Q: The target is an SRPBCC family protein from Hyalangium, possibly a single domain of it: MGQSHIRFRATLKAPIEVVFERLTDHEDMRNWPGVTGCRLVREGTPRNGVGAVRVVSHPFISVMEEVNLYEPPRRIGYSIIKGMPIRHQGIVTLVERGEQVDLDWEVKISSRVPLLAQAIGRFIQRGLGHVFATYFVPKVEETARARLRPPAQGAVR

The starting minibinder is: DPEILHEEIEIDKNGIENLIQDLRMEDEEYGTIFIHLKQEITPSGELIIKGIIVKIKDNVFPFFFN

A: Every structure here is a prediction, and every effect on binding is a computed judgement of the modelled interface, not a measurement.

Q: The first round changes the binder by M25Q/I56D. What happens?

A: The pair is predicted to destabilize the complex severely. In the starting design, M25 rests against the target's R112 and V113, and I56 against its P85. With both made polar, the binder cannot be placed reliably. Losing hydrophobic contact is a plausible cause, though neither change can be blamed alone. The starting design remains the incumbent.

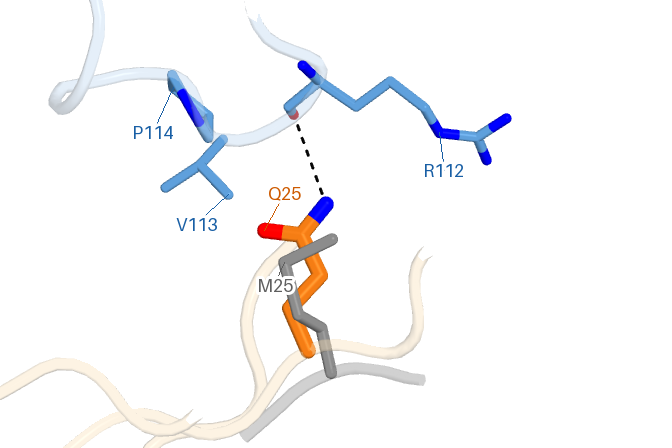
M25Q near the target's R112, V113 and P114, with the old side chain gray, the new one orange and target residues blue. In every panel, a dashed line is a polar contact in that particular model; some don't hold up in repeat predictions, and the text doesn't count them.

Q: What does H6F/Y30F do?

A: The modelled interaction gets stronger, and this becomes the incumbent. The binder's loop residue Y30 lies against the target's M84 and P85 and hydrogen-bonds to the M84 backbone. F30 gives up that bond, keeps both neighbours and also meets G83. Position 6, in the first strand, has no consistent contact before or after. A nonpolar ring may suit this target loop better, but the two changes share the credit.

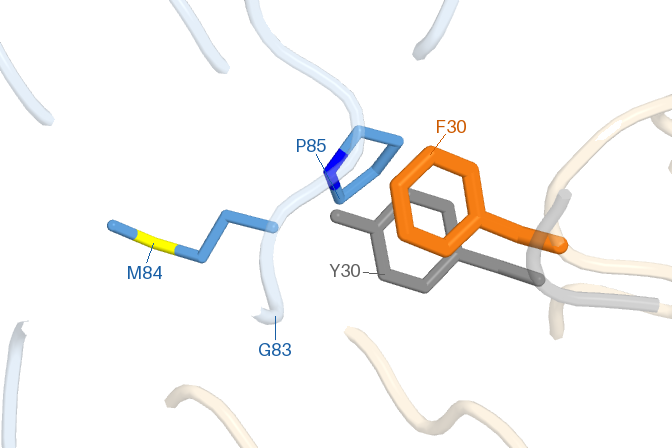
Y30F beside the target's G83, M84 and P85.

Q: How does L23F compare with that incumbent?

A: It underperforms badly in silico and is dropped. L23, in the binder's second strand, only grazes the target's P114, and F23 makes no lasting contact. So small a loss hardly explains the result, though the ring might disturb the binder's own packing.

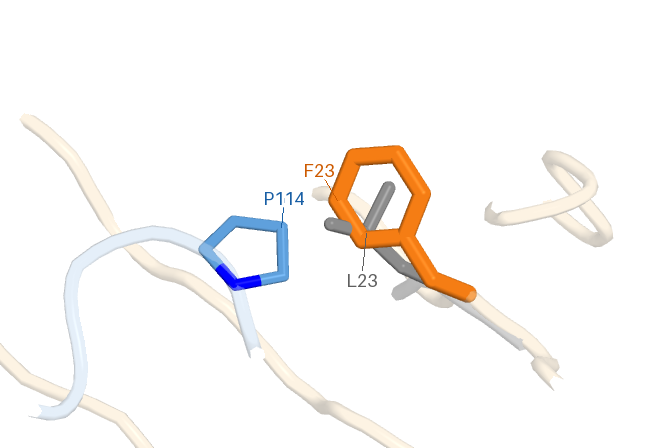
L23F near the target's P114.

Q: And I52M, in the binder's fourth strand?

A: The modelled interaction gets weaker, so I52 stays. Isoleucine sits against the target's helical L116, while methionine reaches L115 as well. Elsewhere, the binder's F63 picks up target A119, but its V54 loses L116. A compact, branched side chain may hold this patch together better than a long, flexible one.

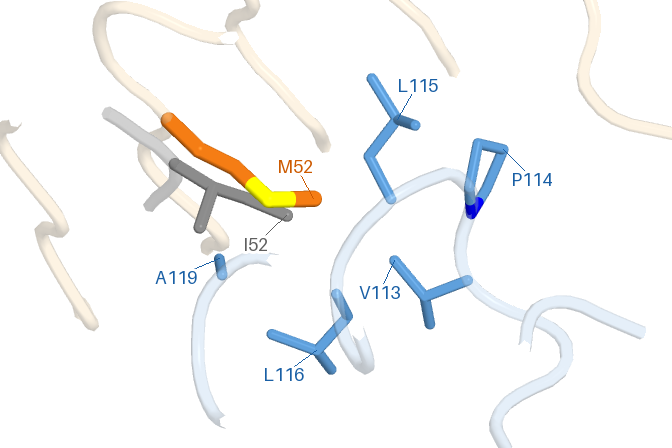
I52M with the target's V113 to L116 and A119.

Q: What comes of F30D?

A: It is predicted to destabilize the complex greatly and is discarded. F30 covers the target's G83, M84 and P85, whereas with aspartate no trustworthy binding arrangement emerges. A short, charged side chain is probably a poor partner for this nonpolar surface.

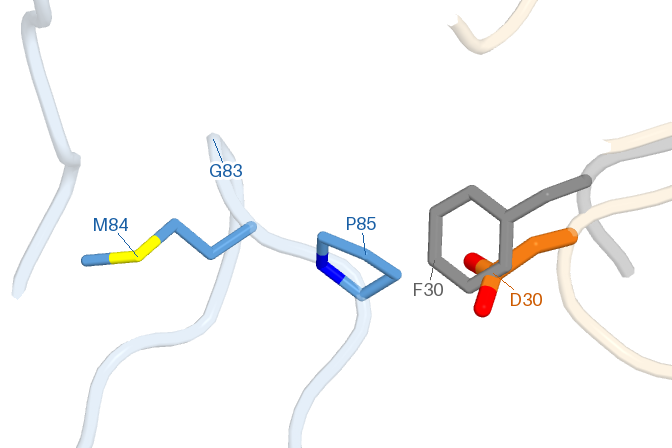
F30D by the target's G83, M84 and P85.

Q: What about E29D/F30Y?

A: The modelled interaction gets much weaker, and the incumbent holds. Binder position 29 has no regular target partner with either acid. Y30 regains its hydrogen bond to the target's M84 backbone and touches M84 and P85, but not G83. That bond evidently does not guarantee a better design, although the shorter acid could also account for the decline by altering the loop.

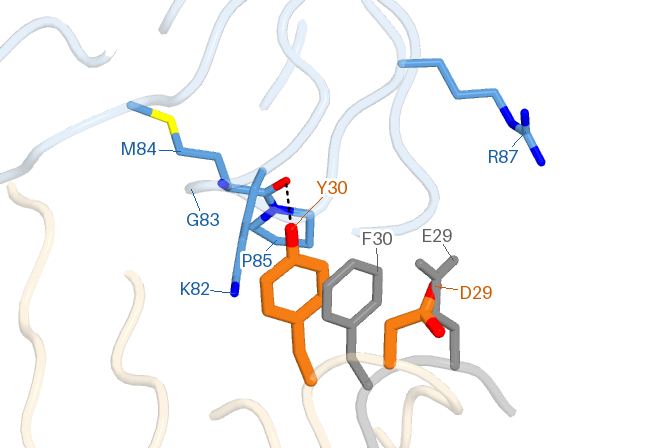
E29D/F30Y with the target's K82 to P85 and R87.

Q: How does F61N fare in the binder's fifth strand?

A: It underperforms by a wide margin in silico, so F61 stays. The ring nestles against the target's I61, G83 and M84, while asparagine just brushes G83. Other binder residues let go too: I33 loses target P85, I49 its backbone hydrogen bond to R122, and F65 its contact with R122. The ring seems to help seat the wider interface.

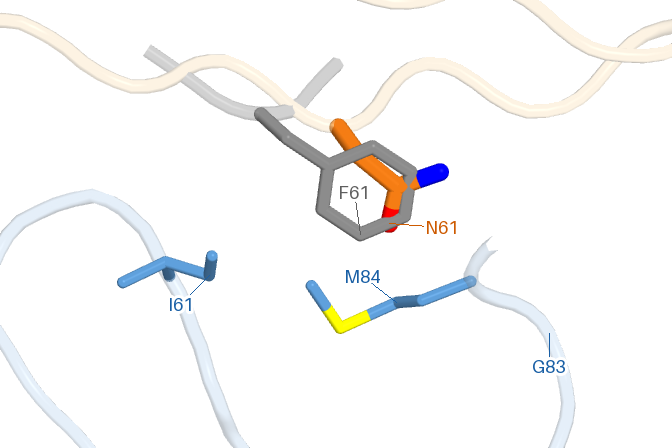
F61N facing the target's I61, G83 and M84.

Q: What is the effect of I49L?

A: This change is predicted to stabilize the complex and joins H6F/Y30F in the incumbent. I49, in the fourth strand, touches the target's L115 and hydrogen-bonds through the backbone with R122. Leucine keeps both and adds A119, which the binder's F63 now also meets. Moving the branch point outward probably improves the fit against the target helix.

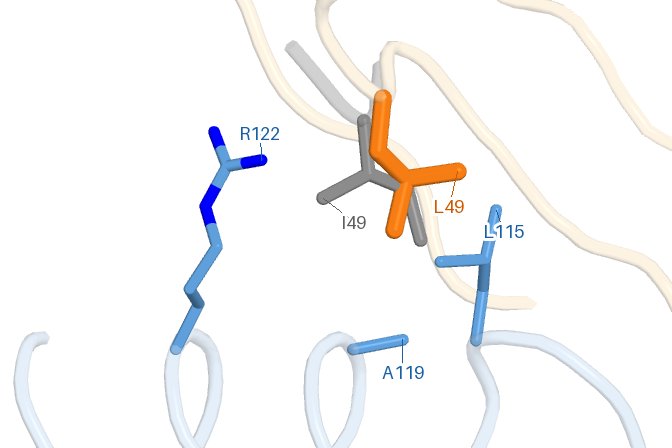
I49L alongside the target's L115, A119 and R122.

Q: Where does I52T/F65L leave the design?

A: The modelled interaction gets far weaker, and neither change is kept. Binder I52 contacts the target's L116, but the smaller, more polar threonine only skims A119. L65 retains the same partners as F65, the target's A119 and R122. The contacts point toward position 52, but the pairing leaves that uncertain.

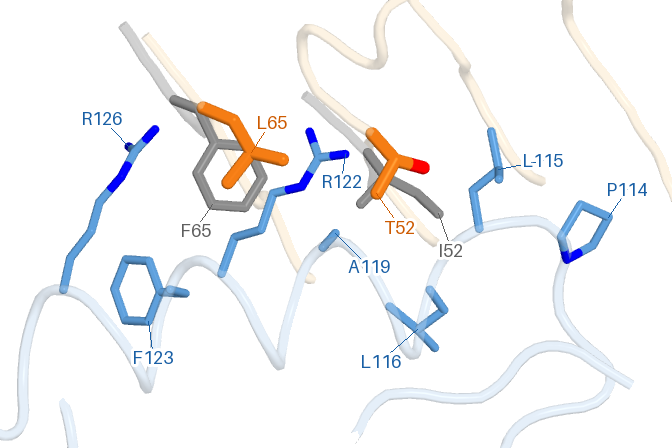
I52T/F65L with the target's P114 to L116, A119, R122, F123 and R126.

Q: And I35Y, in the binder's third strand?

A: It is predicted to destabilize the complex sharply, so I35 remains. Isoleucine touches the target's V113, and tyrosine extends to P114 too. Meanwhile the binder's F65 gains target F123 and its F63 loses A119. These exchanges do not clearly explain the drop, though the bulky ring may nudge the binder out of register.

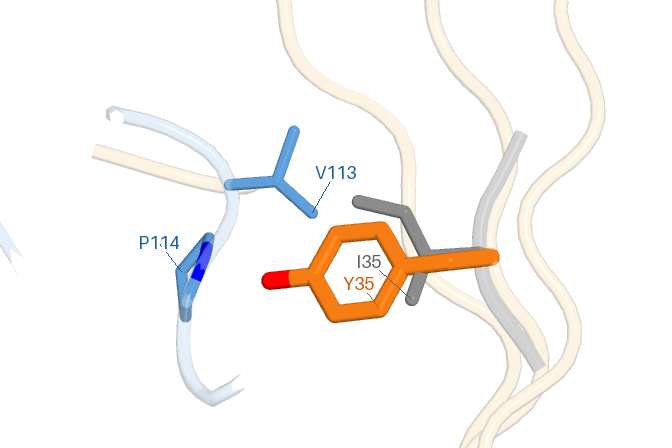
I35Y next to the target's V113 and P114.

Q: What does the next round, P62N, show?

A: The modelled interaction is essentially unchanged, and the incumbent keeps P62. This fifth-strand proline leans on the target's F60, while asparagine finds no stable partner. That contact appears to be dispensable.

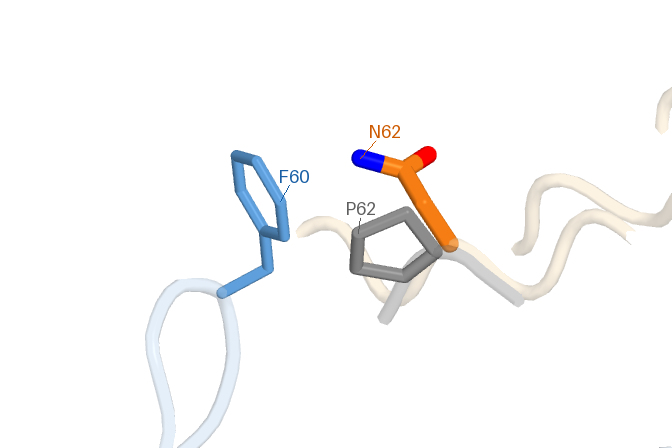
P62N near the target's F60.

Q: How about P2L?

A: It performs about level with the incumbent in silico and is not adopted. Near the binder's N-terminus, proline and leucine both touch the target's P114, so either nonpolar side chain seems adequate.

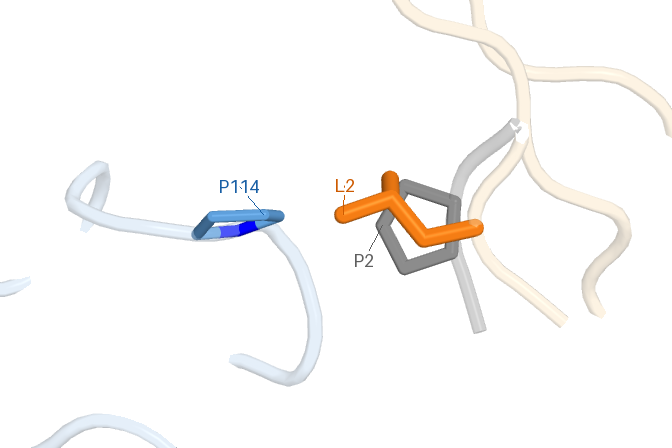
P2L beside the target's P114.

Q: What follows from F63M?

A: The variant underperforms in silico and is set aside. F63, in the binder's fifth strand, spans the target's helical L116, A119, I120 and F123, while methionine keeps only A119 and I120. The binder's L23 gains target P114, but its F61 loses G83. A slim chain probably cannot cover this hydrophobic face as a ring does.

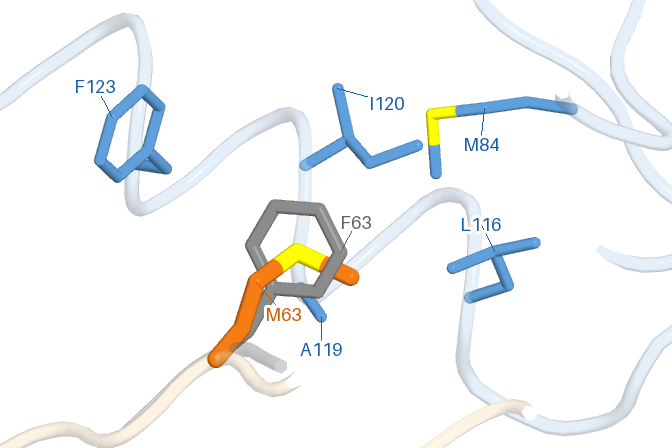
F63M among the target's M84, L116, A119, I120 and F123.

Q: What happens with F30M?

A: The modelled interaction gets drastically weaker, and F30 is retained. In the incumbent, that ring lies against the target's M84 and P85, but the methionine variant cannot be positioned with confidence. Since aspartate also loses the pose and tyrosine keeps one, the site seems to need a flat aromatic ring, beyond hydrophobicity alone.

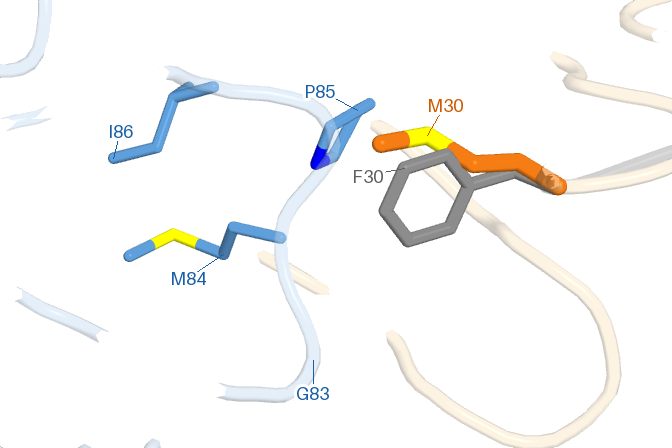
F30M laid onto the earlier design's pose, by the target's G83 to I86.

Q: And E26R, in the binder's second strand?

A: It is predicted to destabilize the complex heavily and is not carried forward. E26 makes only glancing contact with the target's R112, yet with arginine there is no reliable pose. Repulsion is a reasonable guess, since the change puts a positive charge near R112.

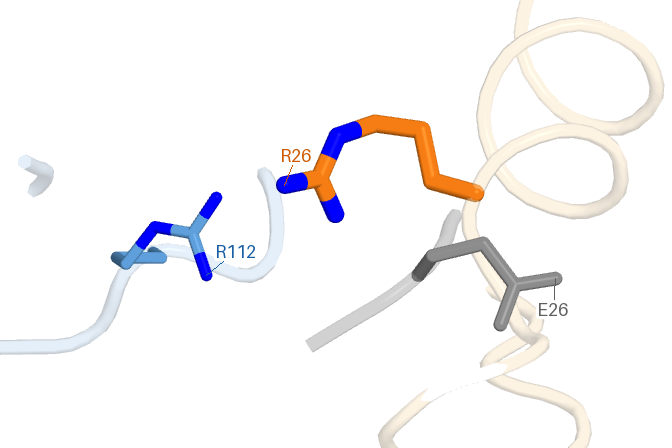
E26R laid onto the earlier design's pose, near the target's R112.

Q: How does F61W do?

A: It outperforms the incumbent in silico and takes its place. The binder's tryptophan meets the same target residues as phenylalanine: I61, G83 and M84. No new partner explains the gain, but the broader ring may cover them more fully, which fits the poor showing of the small, polar asparagine.

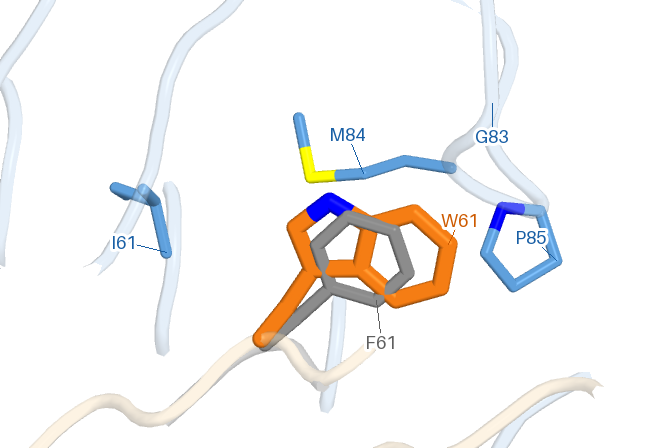
F61W against the target's I61, G83, M84 and P85.

Q: What is the result of F63T?

A: The modelled interaction gets very much weaker, so F63 stays. In the incumbent it bridges the target's I61 and the helical L116, A119, I120 and F123. Threonine holds none of them consistently, and the binder's I33 loses target P85. The order of phenylalanine, then methionine, then threonine suggests that this position needs a large hydrophobic surface.

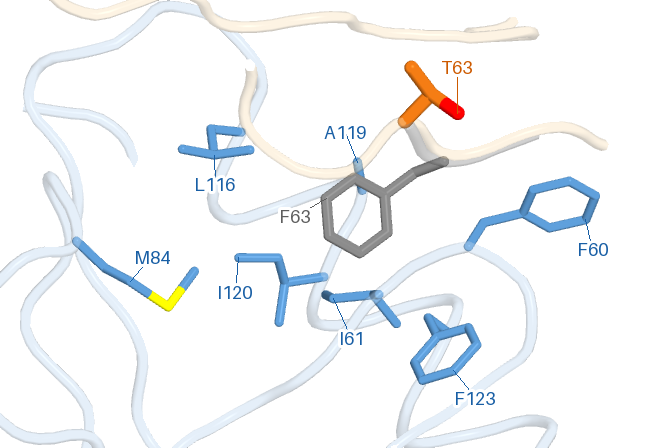
F63T amid the target's F60, I61, M84, L116, A119, I120 and F123.

Q: And E10K?

A: It is predicted to leave the complex about as stable as before, and E10 is kept. Neither side chain at this first-strand position regularly meets the target. A salt bridge appears between the binder's D1 and the target's R112, without evident benefit.

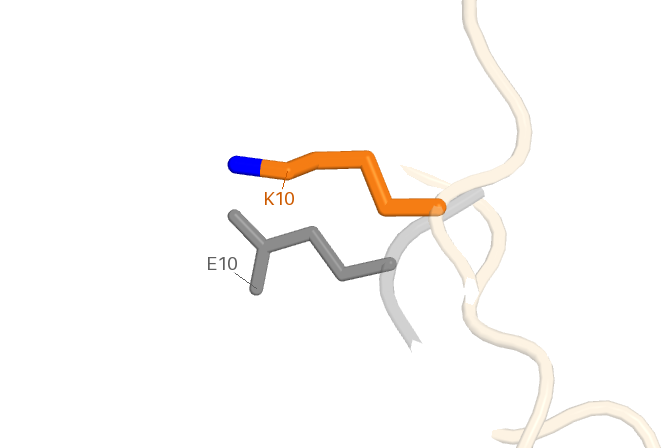
E10K, with no target residue close enough to be drawn.

Q: Which design is best overall?

A: The one carrying H6F/Y30F/I49L/F61W, which far outperforms the start in silico and has a confidently predicted interface. Its sequence is: DPEILFEEIEIDKNGIENLIQDLRMEDEEFGTIFIHLKQEITPSGELILKGIIVKIKDNVWPFFFN

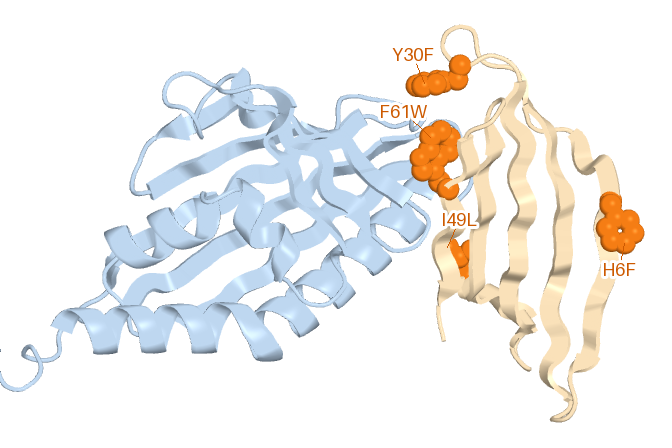
The whole final complex, with the target pale blue, the binder pale orange and the side chains that differ from the start as orange spheres.

Q: What does this target want from a binder?

A: The predictions favor a broad hydrophobic face with well-placed aromatic rings. These are phenylalanine at binder position 30, against the target's M84 and P85; tryptophan at 61, against I61, G83 and M84; and phenylalanine at 63, against the helix from L116 to F123. Around them, branched aliphatic side chains do best among those tried: leucine at 49 for the target's L115 and A119, isoleucine at 52 for L116, and isoleucine at 35 for V113.

Near the target's R112, the predictions favor keeping the binder's E26, and the best design also retains a salt bridge from D27. Binder M25, I56 and F65 contact the target, but their individual importance is unresolved, while positions 2, 10 and 62 tolerate the changes tried. The predictions argue against small polar residues or methionine in place of the key rings, methionine at 52, added aromatic bulk at 23 or 35, and positive charge at 26.